# Designing a minibinder for AcpP

The target is the acyl carrier protein AcpP from Bacteroidota.

Target sequence: MKEKFLNAFKEALEIEEDKVEMSDVMSDFDTWDSMSRLSLIALLDEHFEIEISDDEFENMTTVQDLYDKVQTKVQADG

Starting binder sequence: SSREERAAIELAFMVIERLYEVVRELERGEPGGEERRRLRREAERLLEHAEASLEDIRALGHPSVTPAMYRFVDKVLERARAILRQ

Folding the sequences together gives this model.
């Protein structure tokens, strides 16, 4: 699950494979903007069948925070 | 301007996200009776708005709208149409 998540994250932000750590602050990535967030929402839906809204990102800081949200939503959906 | 274009895309995706939420709720079958009719009416309005917005987004051709974003929108619209035909 974590590898699949990181691949989706890197694809959305157009990041090379070895440049993302779970502790990274998402808004510190140069490519972090509204369009990359929408791309991320689309990819997470495609791969995990979960819905994360753009306003939910306001309560998240790190890559770990997003991964924790994904895990929670996958477990709740079942 | 580019900022106005991005704002238009953002607003369109807000409509798509709300439509998806409503469609998923209708697909679960939990709301019945009057509440279900209200959700169906909301889905109908959102679908009409979403279809118009998608036409505008495609005409705009903004490079930041990725293939994954288009697949997401198409999926939501297809599911909305399917649930509303029932």
């Amino acid at each position: 699950m974590k590898e699949k998540f990181l691949n989706a994250f890197k694809e959305a932000l157009e990041i090379e494979e070895d440049k993302v750590e779970m502790s990274d602050v998402m808004s510190d990535f140069d490519t972090w903007d509204s369009m990359s967030r929408l791309s991320l929402i689309a990819l997470l839906d495609e791969h995990f069948e979960i819905e994360i809204s753009d306003d939910e990102f306001e309560n998240m800081t790190t890559v770990q925070d997003l991964y924790d949200k994904v895990q929670t939503k996958v477990q709740a959906d079942g | 301007s580019s900022r106005e274009e991005r704002a238009a895309i953002e607003l369109a995706f807000m409509v798509i996200e709300r439509l998806y939420e409503v469609v998923r709720e209708l697909e679960r079958g939990e709301p019945g009776g009057e509440e279900r009719r209200r959700l169906r009416r909301e889905a109908e309005r959102l679908l009409e708005h979403a279809e118009a917005s998608l036409e505008d987004i495609r005409a705009l051709g903004h490079p930041s709208v990725t293939p994954a974003m288009y697949r997401f929108v198409d999926k939501v619209l297809e599911r909305a149409r399917a649930i509303l035909r029932q």

All structures and binding outcomes here come from computer prediction, not from measurement.

## The edge around the target's E51 to E56

What does E17D+E21I+S64E do to the starting binder?

It brings a predicted gain. On the binder's first helix, the shorter D17 rests against the target's D54 despite their shared charge. I21 trades glutamate's faint contact with the target's E51 for packing on S53 and D55, while loop residue E64 only grazes the target's M35, where serine sat snugly. Removing an acid at position 21 may suit this acidic surface, but no substitution can be credited individually. This variant becomes the working design.

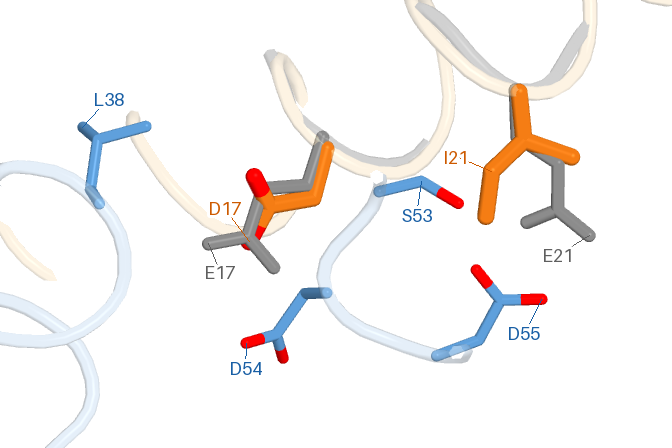
E17D and E21I near the target's L38, S53, D54 and D55, with the old binder laid onto the new pose, old side chains gray, new ones orange and target residues blue. Each close-up shows one of several predicted models, with close polar atoms joined by dashes; only those that persist from model to model count as bonds in the text.

How does R79A, on the binder's third helix, fare?

The predicted loss is large. Arginine forms a salt bridge with the target's E51, whereas alanine makes no lasting contact, and the binder's D17 and I21 also lose packing. The long, positive side chain probably helps secure this edge, so R79 stays.

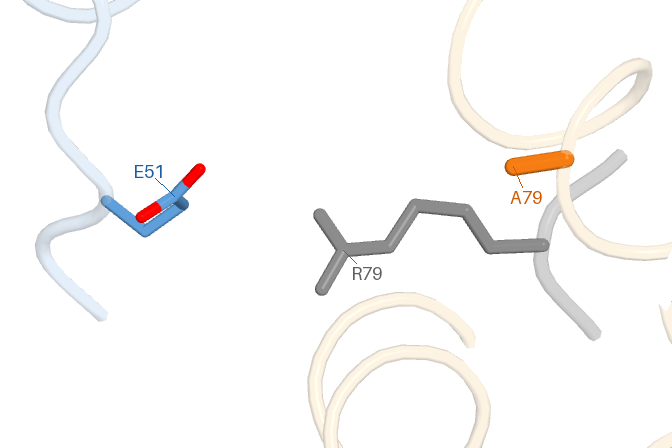
R79A beside the target's E51.

What happens with R24N, on the first helix?

It is expected to hurt badly. Though close to the target's positive K73, arginine makes salt bridges with the target's E51 and E56 and a hydrogen bond to S53. Asparagine keeps none of these, presumably lacking both reach and charge. The working design retains R24.

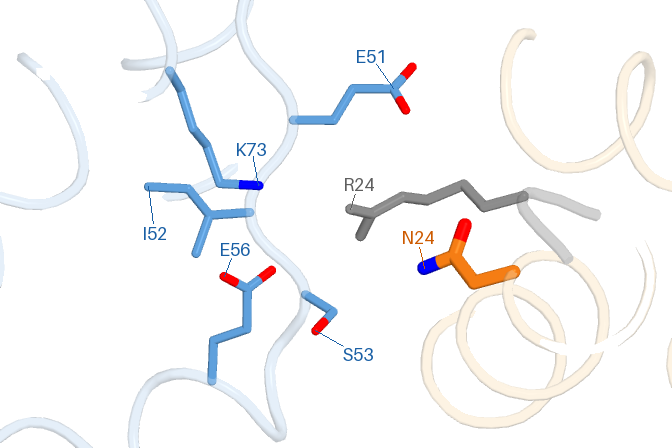
R24N among the target's E51, I52, S53, E56 and K73.

## The target's helix from S34 to E46, and its flanks

What is the effect of M69F, on the third helix?

The predicted effect is strongly negative. Methionine lies against the target's L38 and S39, but with phenylalanine no reliable complex emerges, so there are no new contacts to read. A rigid ring may fit poorly where a flexible chain can settle. M69 remains.

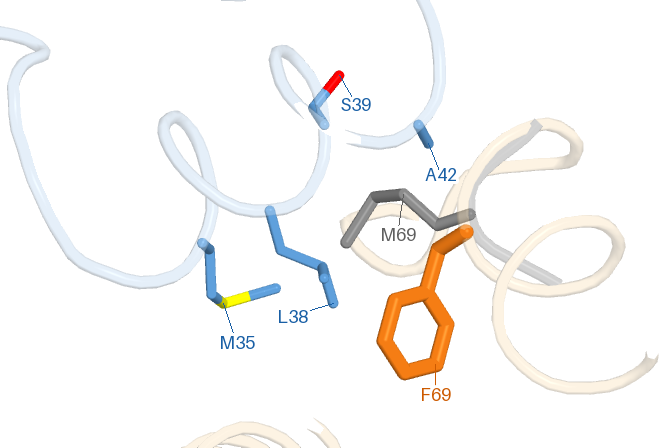
M69F laid onto the earlier design's pose, by the target's M35, L38, S39 and A42.

One helical turn along, what does F72L do?

It gives a predicted loss and is set aside. Phenylalanine spans the target's L38, I41, A42 and D45, while leucine reaches only A42. Both are hydrophobic, so the ring's breadth is probably what counts on this largely nonpolar patch.

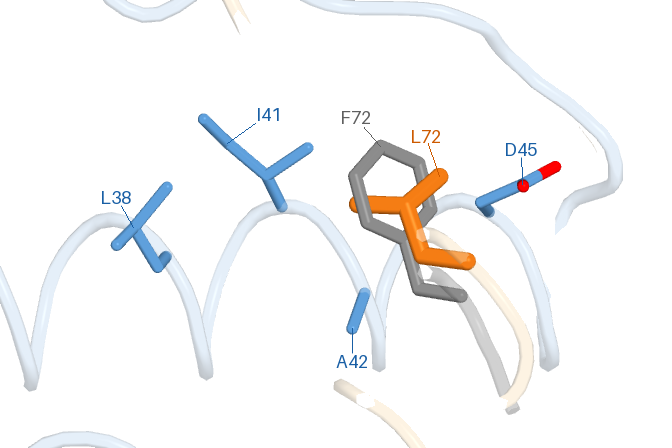
F72L facing the target's L38, I41, A42 and D45.

How does the combination R6E+R24M+R79Y perform?

A large loss is predicted, with no dependable pose, and the variant is dropped. It removes the arginines that pair with the target's D33, E51 and E56, and puts an acid where R6 meets D33. Replacing R24 or R79 alone is already costly, so little can be inferred about position 6.

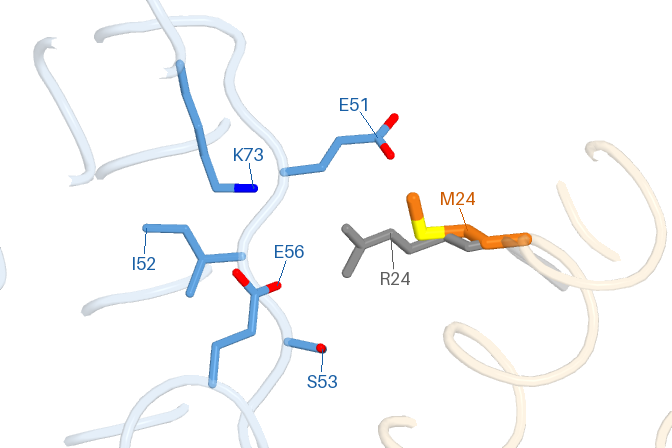
R24M laid onto the earlier design's pose, near the target's E51, I52, S53, E56 and K73.

What follows from F13L, on the first helix?

This substitution is expected to help, and it joins the working design. Leucine contacts the target's M35 and L38, just as phenylalanine does. The unchanged partners leave the gain unexplained, though a smaller aliphatic group may nestle more easily against these hydrophobic side chains.

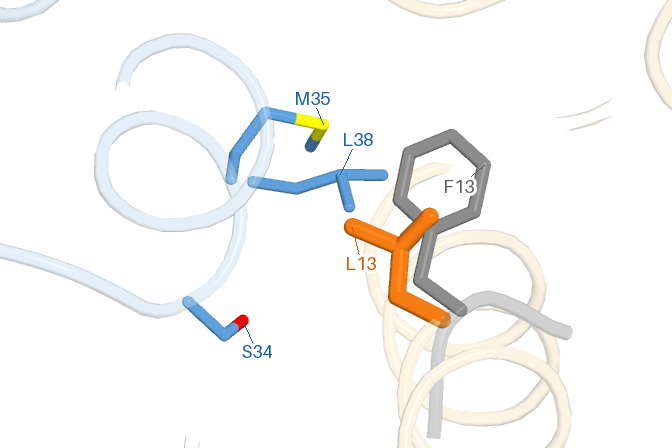
F13L against the target's S34, M35 and L38.

Where does E10R+A68R+F72M lead?

It leads to a large predicted loss and no trustworthy pose, so it is not kept. The binder's E10 only brushes the target's S34, and its A68 only brushes A42, L43 and E46, but F72 packs broadly. Losing that ring or crowding position 68 could be responsible; the variant cannot separate the causes.

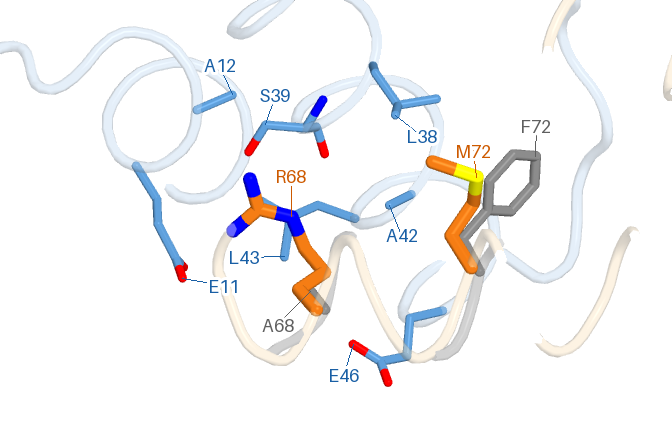
F72M and A68R laid onto the earlier design's pose, with the target's E11, A12, L38, S39, A42, L43 and E46.

What about E10D alone, on the first helix?

The prediction is essentially unchanged. Both acids make only glancing contact with the target's S34, so shortening the side chain seems to matter little, even though the binder's L13 now packs on S34. The working design keeps E10.

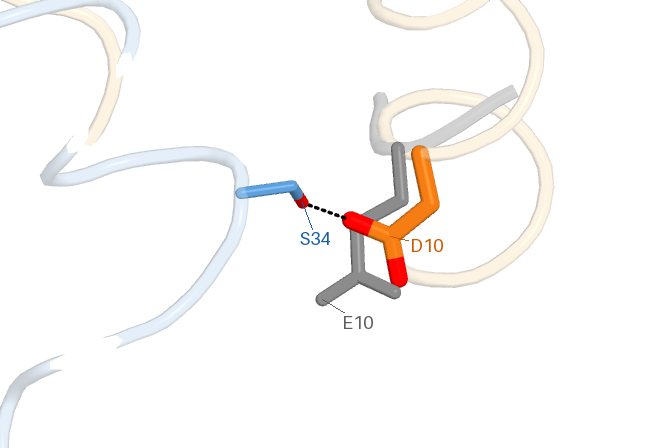
E10D near the target's S34.

How does the binder respond to M69H?

The predicted effect is sharply negative. Histidine still meets the target's L38 and S39 but misses M35, which methionine also reaches in this working design. The binder's R6 loses M35 too, and its R24 loses the hydrogen bond to the target's S53. A stiff, polar ring is probably a poor substitute for a pliable nonpolar chain, and M69 is retained.

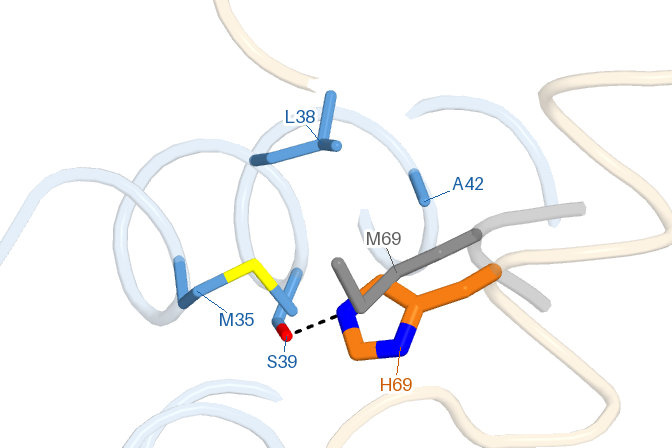
M69H beside the target's M35, L38, S39 and A42.

What does the isomer swap L13I do?

It yields a large predicted gain and is carried forward. Isoleucine keeps the target's M35 and L38 and adds S34, while the binder's Y20 gains packing on the target's E51. Size and hydrophobicity hardly change, which points to shape: branching nearer the backbone may fill this spot better.

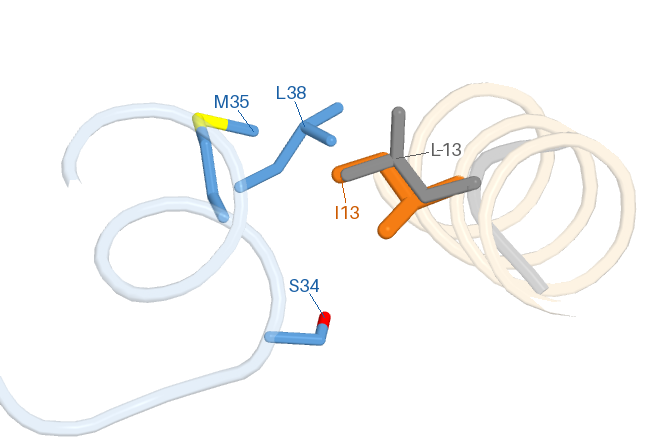
L13I against the target's S34, M35 and L38.

What difference does R6H make, near the start of the first helix?

Little change is predicted, and R6 stays. Histidine gives up arginine's salt bridge to the target's D33 and its packing on M35, although the binder's M69 picks up M35. This peripheral bridge appears more dispensable than those made by R24 and R79.

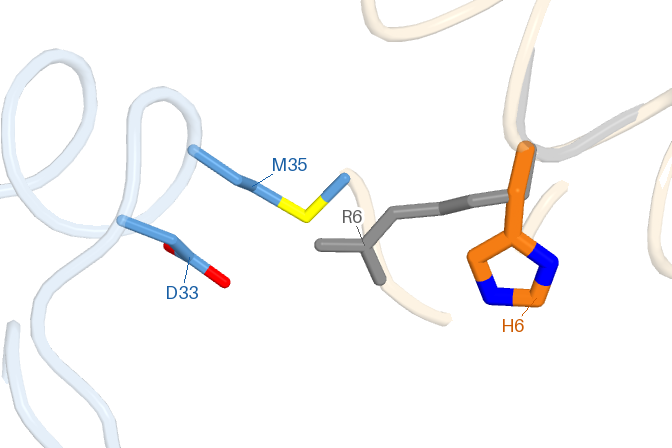
R6H near the target's D33 and M35.

## The span from the target's M35 to D54

How does Y20R, on the first helix, turn out?

It is expected to hurt severely and is not adopted. Tyrosine lies on the target's E51 and S53; arginine instead forms a salt bridge with E51 and a hydrogen bond to the I52 backbone. Meanwhile, the binder's I21 loses the target's D55, and its R24 loses packing on E51 and the hydrogen bond to S53. The new bonds apparently cannot make up for the lost ring and disturbed neighbors.

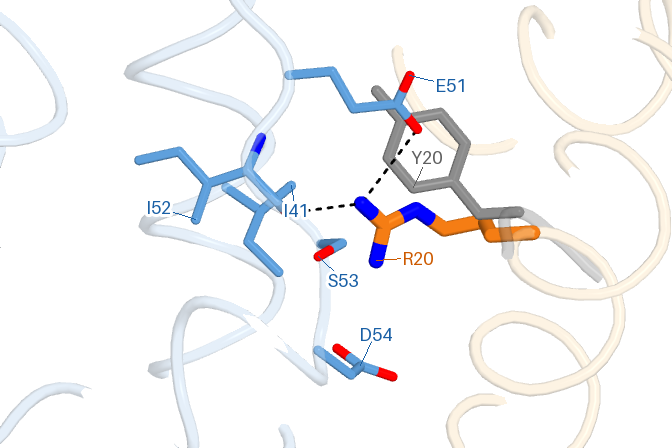
Y20R among the target's I41, E51, I52, S53 and D54.

What comes of I13V+D17E+M69F?

The result is a large predicted loss without a credible pose. The variant shrinks the side chain on the target's S34, M35 and L38, lengthens the acid beside D54, and puts a ring in place of M69. M69F alone is already very damaging in an earlier working design, so the other two substitutions cannot be judged. None is kept.

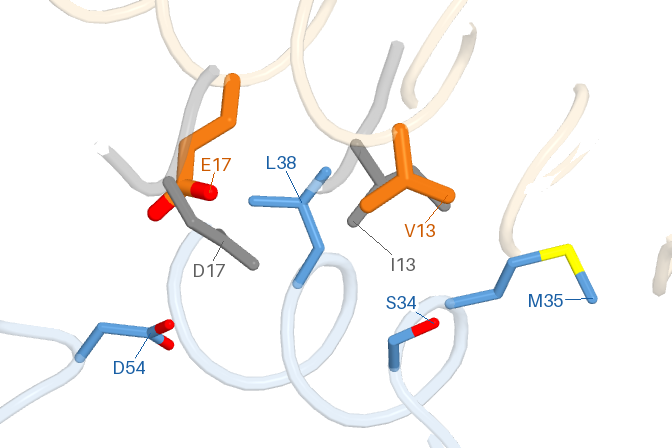
I13V and D17E with the target's S34, M35, L38 and D54.

And what of E10N+M69I+F72M?

The predicted effect is heavily negative, with the binder's placement uncertain, so the working design stands. E10 contributes little contact, but the binder's M69 and F72 together cover the target's L38, S39, I41, A42 and D45. Reshaping both may spoil that fit even with hydrophobic replacements, though no single cause is isolated.

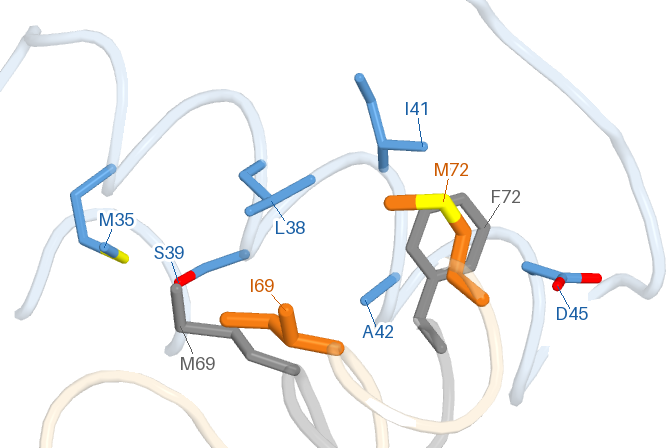
F72M and M69I by the target's M35, L38, S39, I41, A42 and D45.

What does the neutral amide of D17Q do?

It produces a predicted loss, and D17 remains. Glutamine removes the like-charge pairing with the target's D54, keeps packing there and adds L38, while the binder's Y20 loses the target's E51. These contacts do not readily explain the outcome; a short side chain may matter more here than charge.

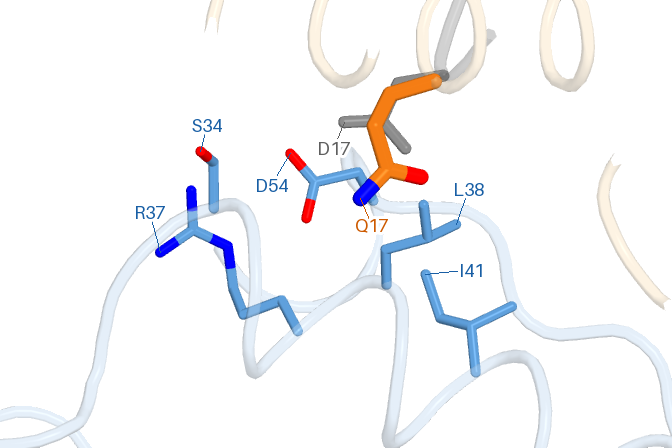
D17Q near the target's S34, R37, L38, I41 and D54.

What is the effect of removing a hydroxyl with Y20F?

The predicted effect is about neutral, so tyrosine stays. Phenylalanine covers the same target residues, E51 and S53, though the binder's R24 loses some packing on E51. Together with Y20R, this suggests that the ring matters more than the hydroxyl.

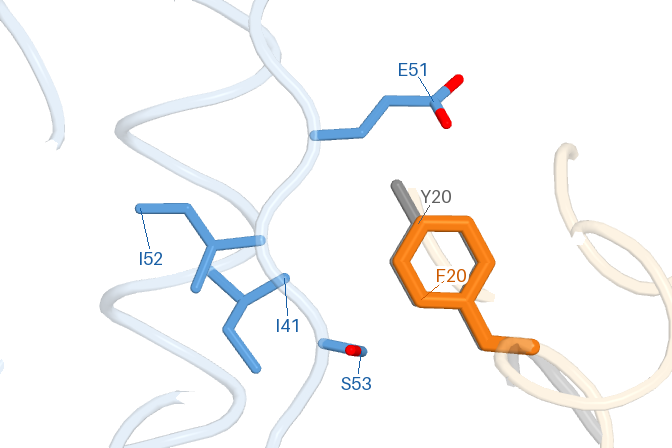
Y20F facing the target's I41, E51, I52 and S53.

How does E10M+Y20F+M69E compare with the working design?

It is expected to hurt and is left behind. M10 skims the target's S34 as glutamate does, and F20 preserves the ring contacts. E69 gains a hydrogen bond to the target's S39 but loses L38. Since Y20F alone is neutral, trading hydrophobic packing for an acid at position 69 is a plausible cause, although E10M is not tested separately.

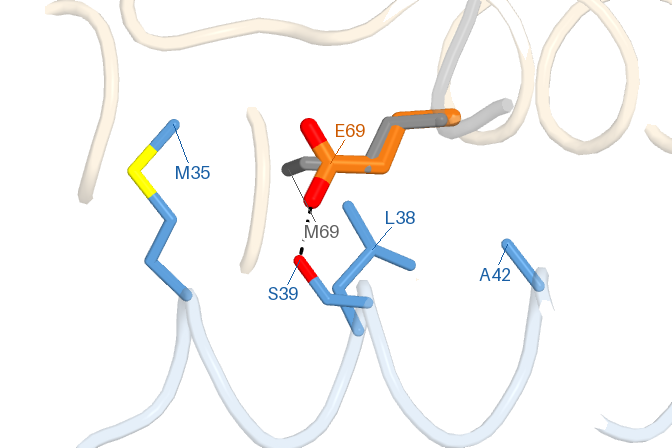
M69E beside the target's M35, L38, S39 and A42.

## The whole interface

The best design combines F13I, E17D, E21I and S64E. It shows a large predicted gain over the start, with a confidently modelled interface.

Its sequence is: SSREERAAIELAIMVIDRLYIVVRELERGEPGGEERRRLRREAERLLEHAEASLEDIRALGHPEVTPAMYRFVDKVLERARAILRQ

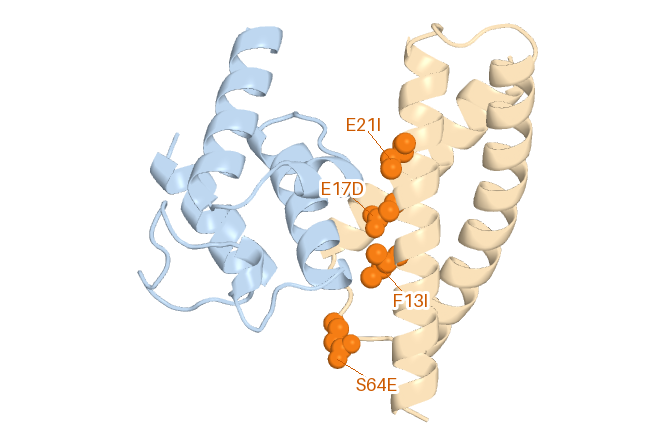
The whole final complex, with the target pale blue, the binder pale orange and side chains that differ from the start as orange spheres.

On the target's helix, the predictions favor closely fitted hydrophobic side chains: isoleucine at binder position 13 against S34, M35 and L38, flexible methionine at 69 against L38 and S39, and broad phenylalanine at 72 across L38 to D45.

At the target's acidic edge, they favor arginines at binder positions 24 and 79 to pair with E51, with R24 also reaching E56. They also favor an aromatic ring at 20, and aspartate over glutamine at 17. The binder's R71 and K75 pair with the target's E46 and D45 but are untested, and I21 and E64 are tried only in combination. Binder positions 6 and 10 tolerate histidine and aspartate, respectively.

The predictions argue against rings at 69, a smaller side chain at 72, removing R24 or R79, and exchanging the ring at 20 for a positive charge simply because the target is acidic.